Mutating a helical minibinder against an SH3 domain-containing protein

Target sequence: MSVKKYLVVSPHESEFPSPITFRKGAPLVVGEEYEGSEGWDNWFLCSTPGQEPGWVPGQIIERLDGTAGRALDDYTARELDVQEGEVLIGTRALNGWLWCEKSNGSASGWVPLENLKEIPE

Starting binder, 81 residues: SMSEQEQYEALRQRMINMVEEFLEEMGGELDEEQRELLADFAAALKGTENMKEFYAVMREFGRNETFYELFDLIIEFFASQ

A model of the two together, with the target as the first chain:
Amino acid sequence: MSVKKYLVVSPHESEFPSPITFRKGAPLVVGEEYEGSEGWDNWFLCSTPGQEPGWVPGQIIERLDGTAGRALDDYTARELDVQEGEVLIGTRALNGWLWCEKSNGSASGWVPLENLKEIPE
Amino acid sequence: SMSEQEQYEALRQRMINMVEEFLEEMGGELDEEQRELLADFAAALKGTENMKEFYAVMREFGRNETFYELFDLIIEFFASQ
């Protein structure tokens, strides 16, 4: 997993105040795949006890049948609020989104790759 | 593309179907409290009209340790199918 810097070229705001969060092994009911024009493929709307339903990357879902699944990894759907011109540290890209940290370490979360431009080292 | 309402309806129905199938097939293995809790959960889901209400049901029942254990058993049941 490589660490790279990214410039925010358009702002992003979180839409989910209570992002679904769980640990590896969590029981999941797997809903519909995201259907949008953004190219964000392989995201599924999932539900687990005590949490608001939320989008989970298919890579971390062990599908036990068409609707039952288990988490293959710890996960949070938390998104990061960012403004144009910010520089972020990105570590993991999944399905058109990048897990980012503020350069001062104050916050972390998912940001759409389309809002970012990679800064060459 | 599916609206939030359509996403809710599909997820709700999948959850109800899973619970009801589990009760039909495994209800004899459960005690009265367990059966009643799952029946109450299914009934609560059937009474919802949107994603906000669905989440409220999941949160309420998710506070119950017995419910969480039952939910885990439901997922295990479908894994064995």

The site combined exposed strand residues of the target (P27, V29, L45, S47, A68) with a loop from T48 to P53, flanked by the charged E32 and R70. The binder covered it with helices 1, 3 and 4. All structures and binding outcomes here came from computation, not measurement. Each mutant was built on, and compared with, the best design so far, called the working design.

1. L11→T/R14→Y/Y55→N/Y68→I. Binder L11 had packed on target L45, S47 and P53, R14 had bonded to E32 and the V30 and G31 backbone, Y55 had met Q51 and E52, and Y68 had covered P27 and P49. The mutant was expected to reduce affinity. Y14 hydrogen-bonded to target E32, but T11 only grazed its patch, N55 lost Q51 and I68 lost P27, suggesting that thinner packing was costly.

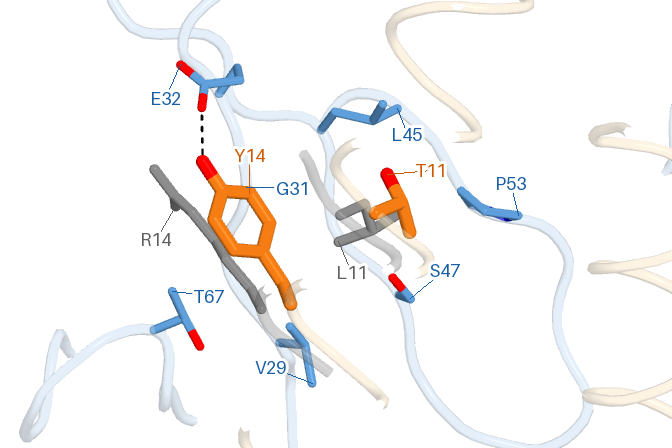
R14→Y and L11→T near target E32, L45 and P53, with old side chains gray, new ones orange and target residues blue. Throughout, dashed lines are the polar contacts of just the one model drawn; some don't hold up in repeat predictions, and the text doesn't count them.

2. Q7→M/A10→M/M15→A/R59→K. Binder Q7 had rested on target L45 and W55, and M15 on V29, while A10 and R59 brushed E32 and G50. A large reduction in affinity was predicted. Contacts changed little and did not explain its size, although binder D72 lost its salt bridge to target R70.

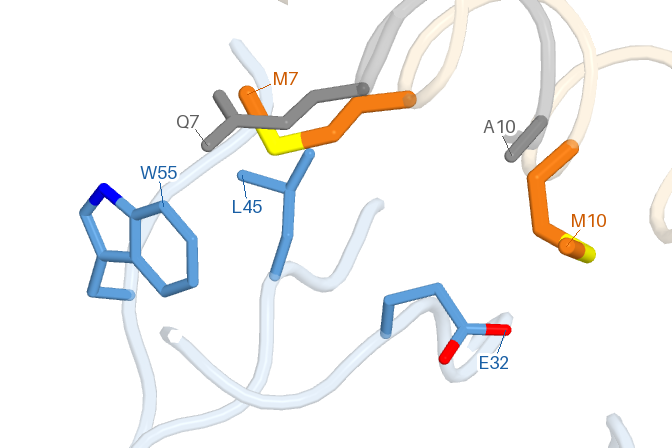
Q7→M and A10→M with target E32, L45 and W55.

3. M51→L/F67→I/Y68→V/I75→L. Binder M51 had touched target P53, F67 and Y68 had covered P49, and Y68 and I75 had met P27. These mutations were expected to reduce affinity sharply. No reliable bound arrangement emerged. Aromatic rings stack well on proline, so removing two may have contributed.

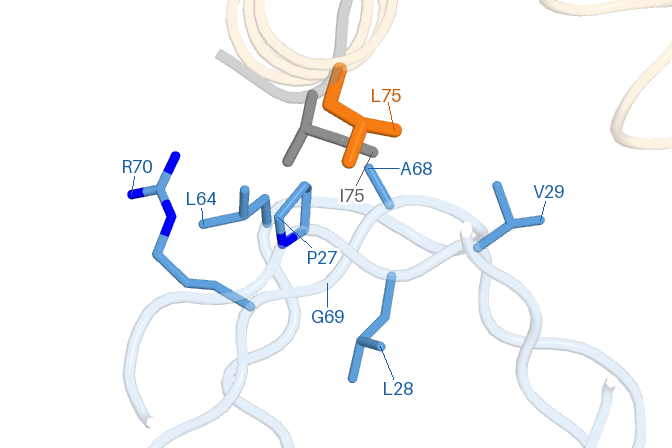
I75→L with target P27, A68 and R70.

4. R14→I/Y55→E/F71→Y. Besides the contacts of R14 and Y55, this involved binder F71, which lay across target P27, V29 and P49. Predicted affinity fell steeply. The binder docked differently, with E55 disengaged and Y71 scarcely reaching the prolines. A hydroxyl may have suited that nonpolar patch poorly, though its effect was not isolated.

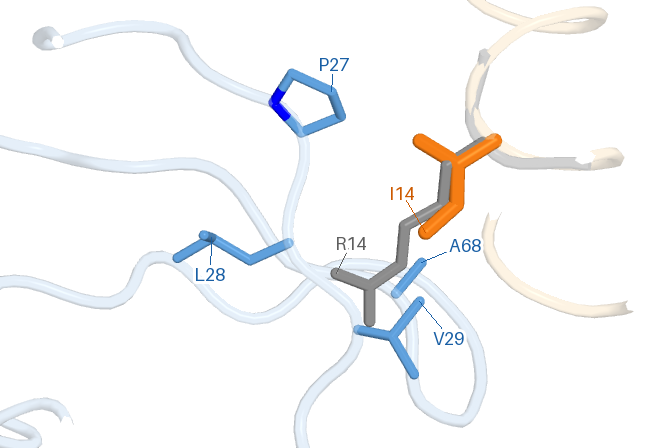
R14→I with target P27 and A68, the earlier binder superposed on the new pose.

5. S1→N/M15→G/M58→P/E76→D. Binder S1, M15 and E76 had met target E35, V29 and R70, respectively, while M58 packed on T48 and P49 and bonded to G50 through its backbone. The set was expected to reduce affinity. The G50 and R70 bonds survived, but G15 left V29 and P58 moved onto it. Glycine and proline can destabilize helices, which may have mattered here.

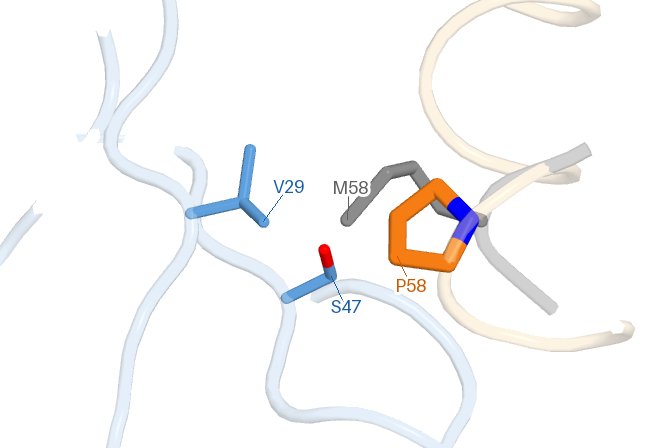
M58→P with target V29 and S47, the earlier binder superposed on the new pose.

6. R14→Q/Y68→F/F78→L/A79→Y. Binder R14 had held the target's V30–E32 stretch and Y68 two prolines, while F78 and A79 sat near L64. Affinity was expected to drop greatly. The binder could not be placed with confidence, leaving no contacts to explain why.

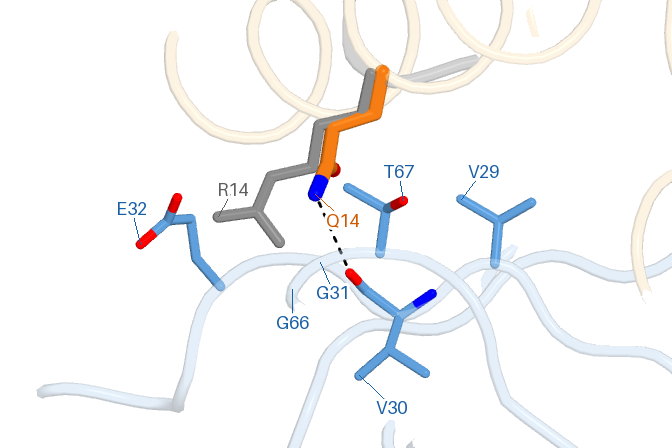
R14→Q with target V30, G31 and E32.

7. M2→K/E76→T. Binder M2, in the N-terminal loop, had touched target E32, and E76 on helix 4 had formed a salt bridge with R70. The pair was expected to enhance affinity and became the working design. K2 still packed on target E32, and T76 hydrogen-bonded to R70. Lysine plausibly complemented the acidic surroundings, although either mutation could have supplied the gain.

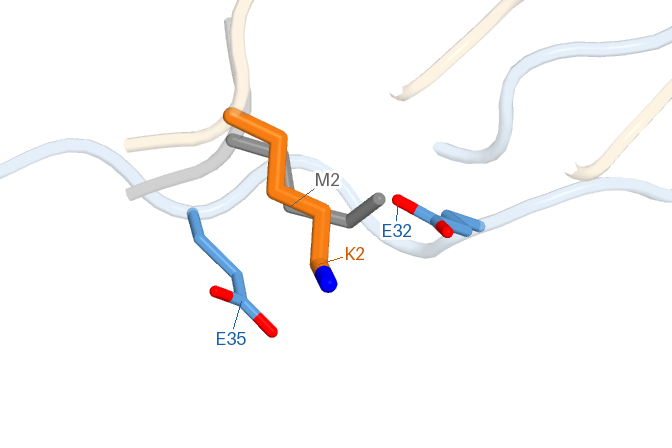
M2→K with target E32 and E35.

8. R14→E/R59→Q/G62→D/I75→T. Binder R14 had bonded to the target's V30 and G31 backbone, R59 and G62 had skimmed G50, and I75 had packed on P27 and A68. A much lower affinity was predicted. E14 exchanged those backbone bonds for one to target T67, and T75 lost A68. The added negative charge may also have been unfavorable beside an acidic surface.

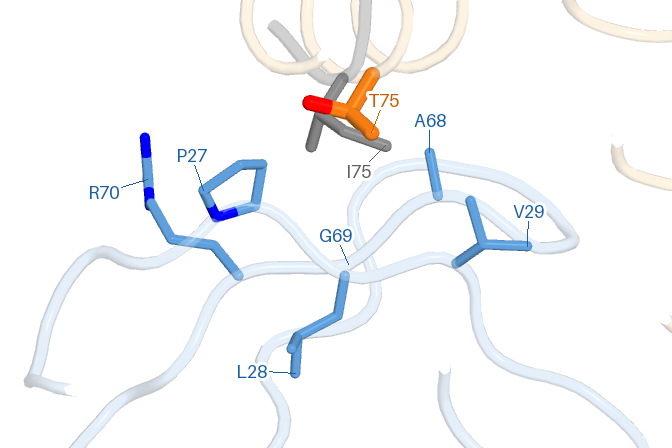
I75→T with target P27, A68 and R70.

9. F54→I/I75→H. Binder F54 had covered target S47 and P53, and I75 had covered P27 and A68. This mutant was expected to reduce affinity. The pose shifted and I54 lost steady contact, while H75 gained neighbors and a hydrogen bond to the target's L28 backbone. Those gains apparently did not offset the losses around the missing ring and at the binder's N-terminal end.

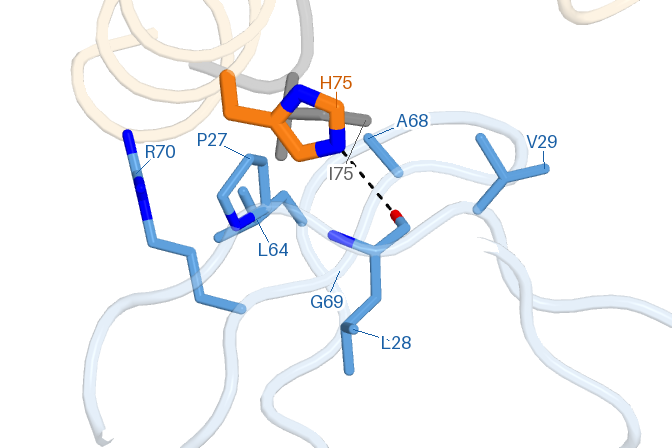
I75→H with target P27, L28 and A68.

10. D72→F/A79→M. On helix 4, D72 had formed a salt bridge and a backbone hydrogen bond with target R70, and A79 had touched L64. The pair was expected to leave affinity about unchanged, and was not kept. F72 packed on target P27, and M79 reached E62, L64 and A68–R70. New packing may have balanced the lost polar bonds.

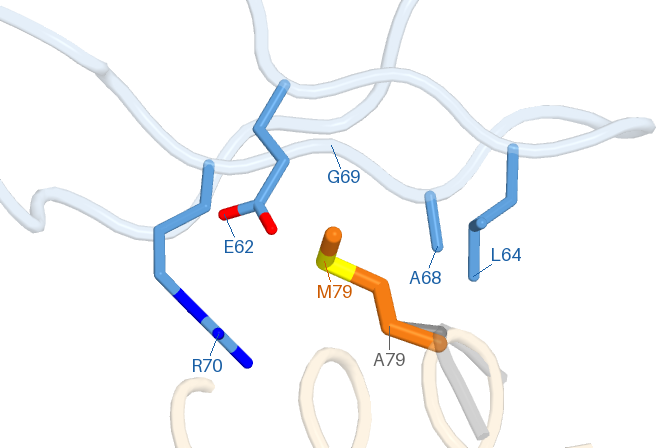
A79→M with target E62, L64 and R70.

11. Y55→W/D72→E. Binder Y55 had lain against target Q51 and E52, and D72 had paired with R70. Affinity was expected to fall markedly. In a shifted pose, W55 of the binder moved onto target V29, L45, S47 and P53, and E72 touched P27 instead of R70. The larger ring may have displaced helix 1, which lost several contacts.

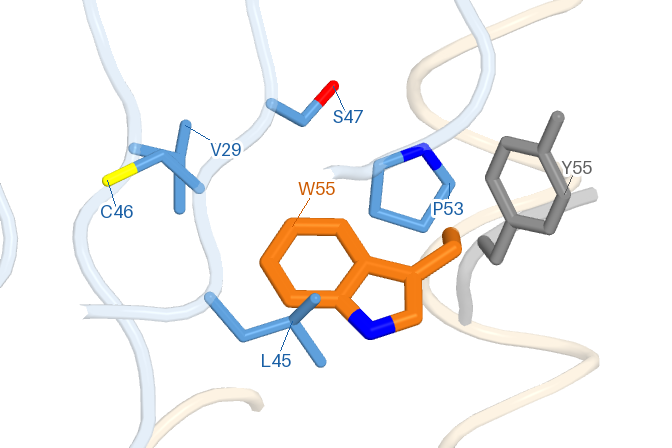
Y55→W with target V29, L45 and P53, the earlier binder superposed on the new pose.

12. Q7→M/Y55→F/R59→G/D72→E. Binder Q7 had touched target L45 and W55, Y55 and R59 had bordered the G50–E52 loop, and D72 had held R70. The prediction was a large reduction in affinity. F55 kept its contacts, but M7 lost target L45, and neither E72 nor T76 bonded to R70. Losing both links may have loosened helix 4; keeping the negative charge had not preserved the salt bridge.

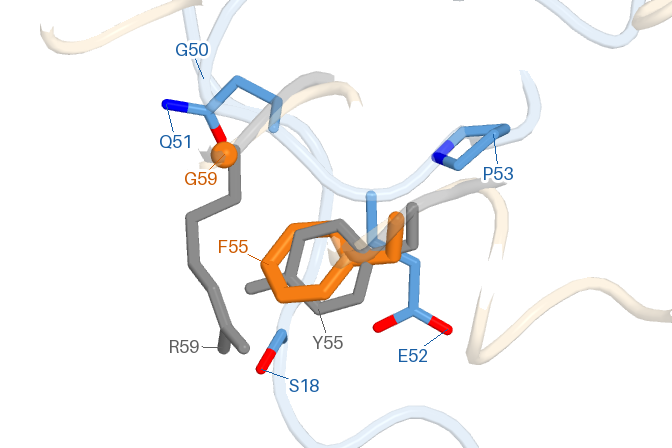
Y55→F and R59→G with target G50, Q51 and E52.

13. E6→L/A10→G/R14→E. On helix 1, E6 had no steady partner, A10 had packed on target E32, and R14 had bonded to the V30 and G31 backbone. These changes were expected to reduce affinity. L6 only brushed target E32, G10 lost contact and E14 retained just T67. Helix 1 probably held the strand less firmly.

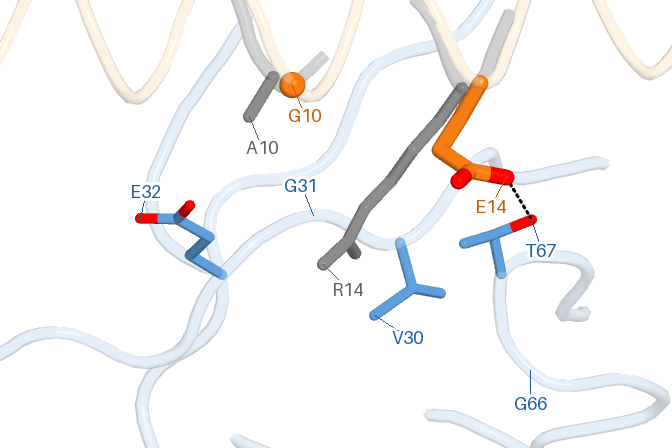
R14→E and A10→G with target V30, G31 and E32.

14. Q7→Y/M15→V/F78→V. Binder Q7 had packed on target L45 and W55, M15 on V29, and F78 lightly on D65 and A68. The mutant was expected to enhance affinity and replaced the working design. The pose shifted, setting Y7 on target E32, V15 on V29 and V78 on A68. Binder L11 gained target V29 and T67, and R14 paired with D65. The compact valines may have let the helices settle better.

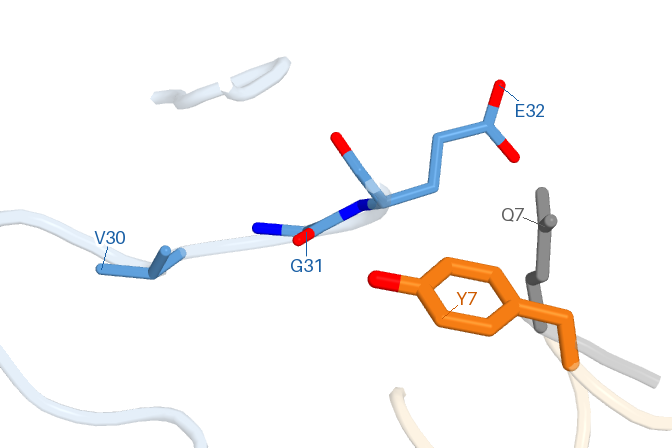
Q7→Y with target V30, G31 and E32, the earlier binder superposed on the new pose.

15. R14→L/R59→Y/D72→Y/I75→V. Binder R14, R59 and D72 had formed salt bridges with target D65, E52 and R70, respectively, and I75 had packed on P27, A68 and R70. Lower affinity was predicted. The pose moved again, with L14 on target V29 and T67, Y59 largely disengaged, Y72 hydrogen-bonded to R70 and V75 on P27 and A68. Giving up these salt bridges together may have outweighed the new contacts.

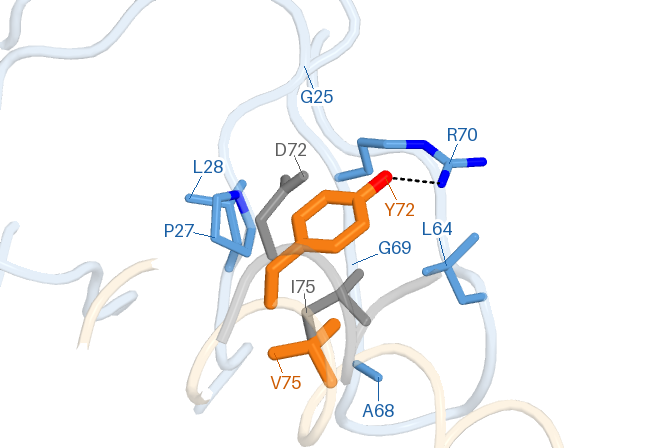
I75→V and D72→Y with target P27, A68 and R70.

16. A10→V/R14→N/Y55→G/I75→V. Binder A10 had lacked a steady partner, R14 had paired with target D65, Y55 had by then settled on L45, S47 and P53, and I75 had covered P27, A68 and R70. The combination was expected to enhance affinity and was kept. G55 and V75 touched less, but V10 packed on target E32, N14 bonded to the V30 backbone, and K2 formed salt bridges with E32 and E35. Better anchoring of the N-terminal end was a plausible reason, though no mutation was isolated.

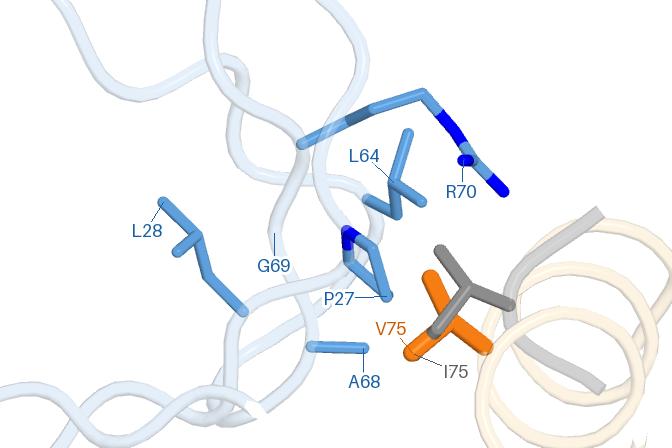
I75→V with target P27, A68 and R70.

Mutant 16 was the best overall, carrying the mutations of mutants 7 and 14 along with its own. Its interface was modelled confidently, and its predicted affinity was far above that of the start.

Final binder: SKSEQEYYEVLRQNVINMVEEFLEEMGGELDEEQRELLADFAAALKGTENMKEFGAVMREFGRNETFYELFDLIVTFVASQ

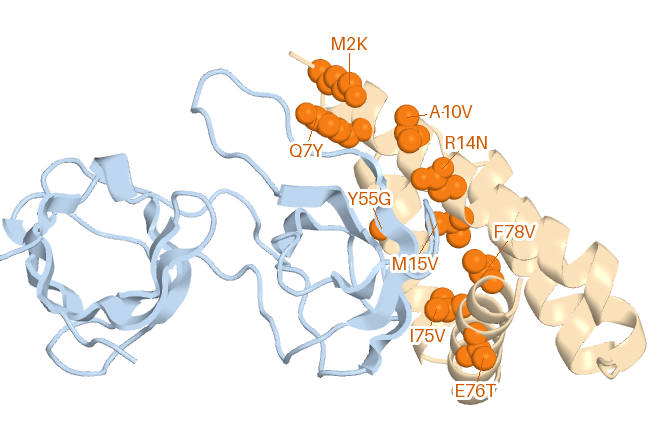
The final complex, target pale blue and binder pale orange, with side chains that differ from the start as orange spheres.

The predictions favored a nonpolar center on the binder: L11, V15 and M18 around target V29, M51 and F54 on P53, M58 along T48–G50, and aromatic F67, Y68 and F71 over P49 and P27. Toward the target's E32–E35 stretch, they favored positively charged K2 with Y7 and V10, and nearby a hydrogen-bond donor, N14, for the V30 backbone. Near target R70 and A68, they favored D72 and T76 as polar partners, with compact valines at 75 and 78. Position 55 needed no large side chain in the final setting.

Mutations were always combined, so the warnings were tentative. The predictions disfavored mutants that shrank L11, removed the central aromatic rings, placed proline at 58, or introduced glutamate at 14 or 72.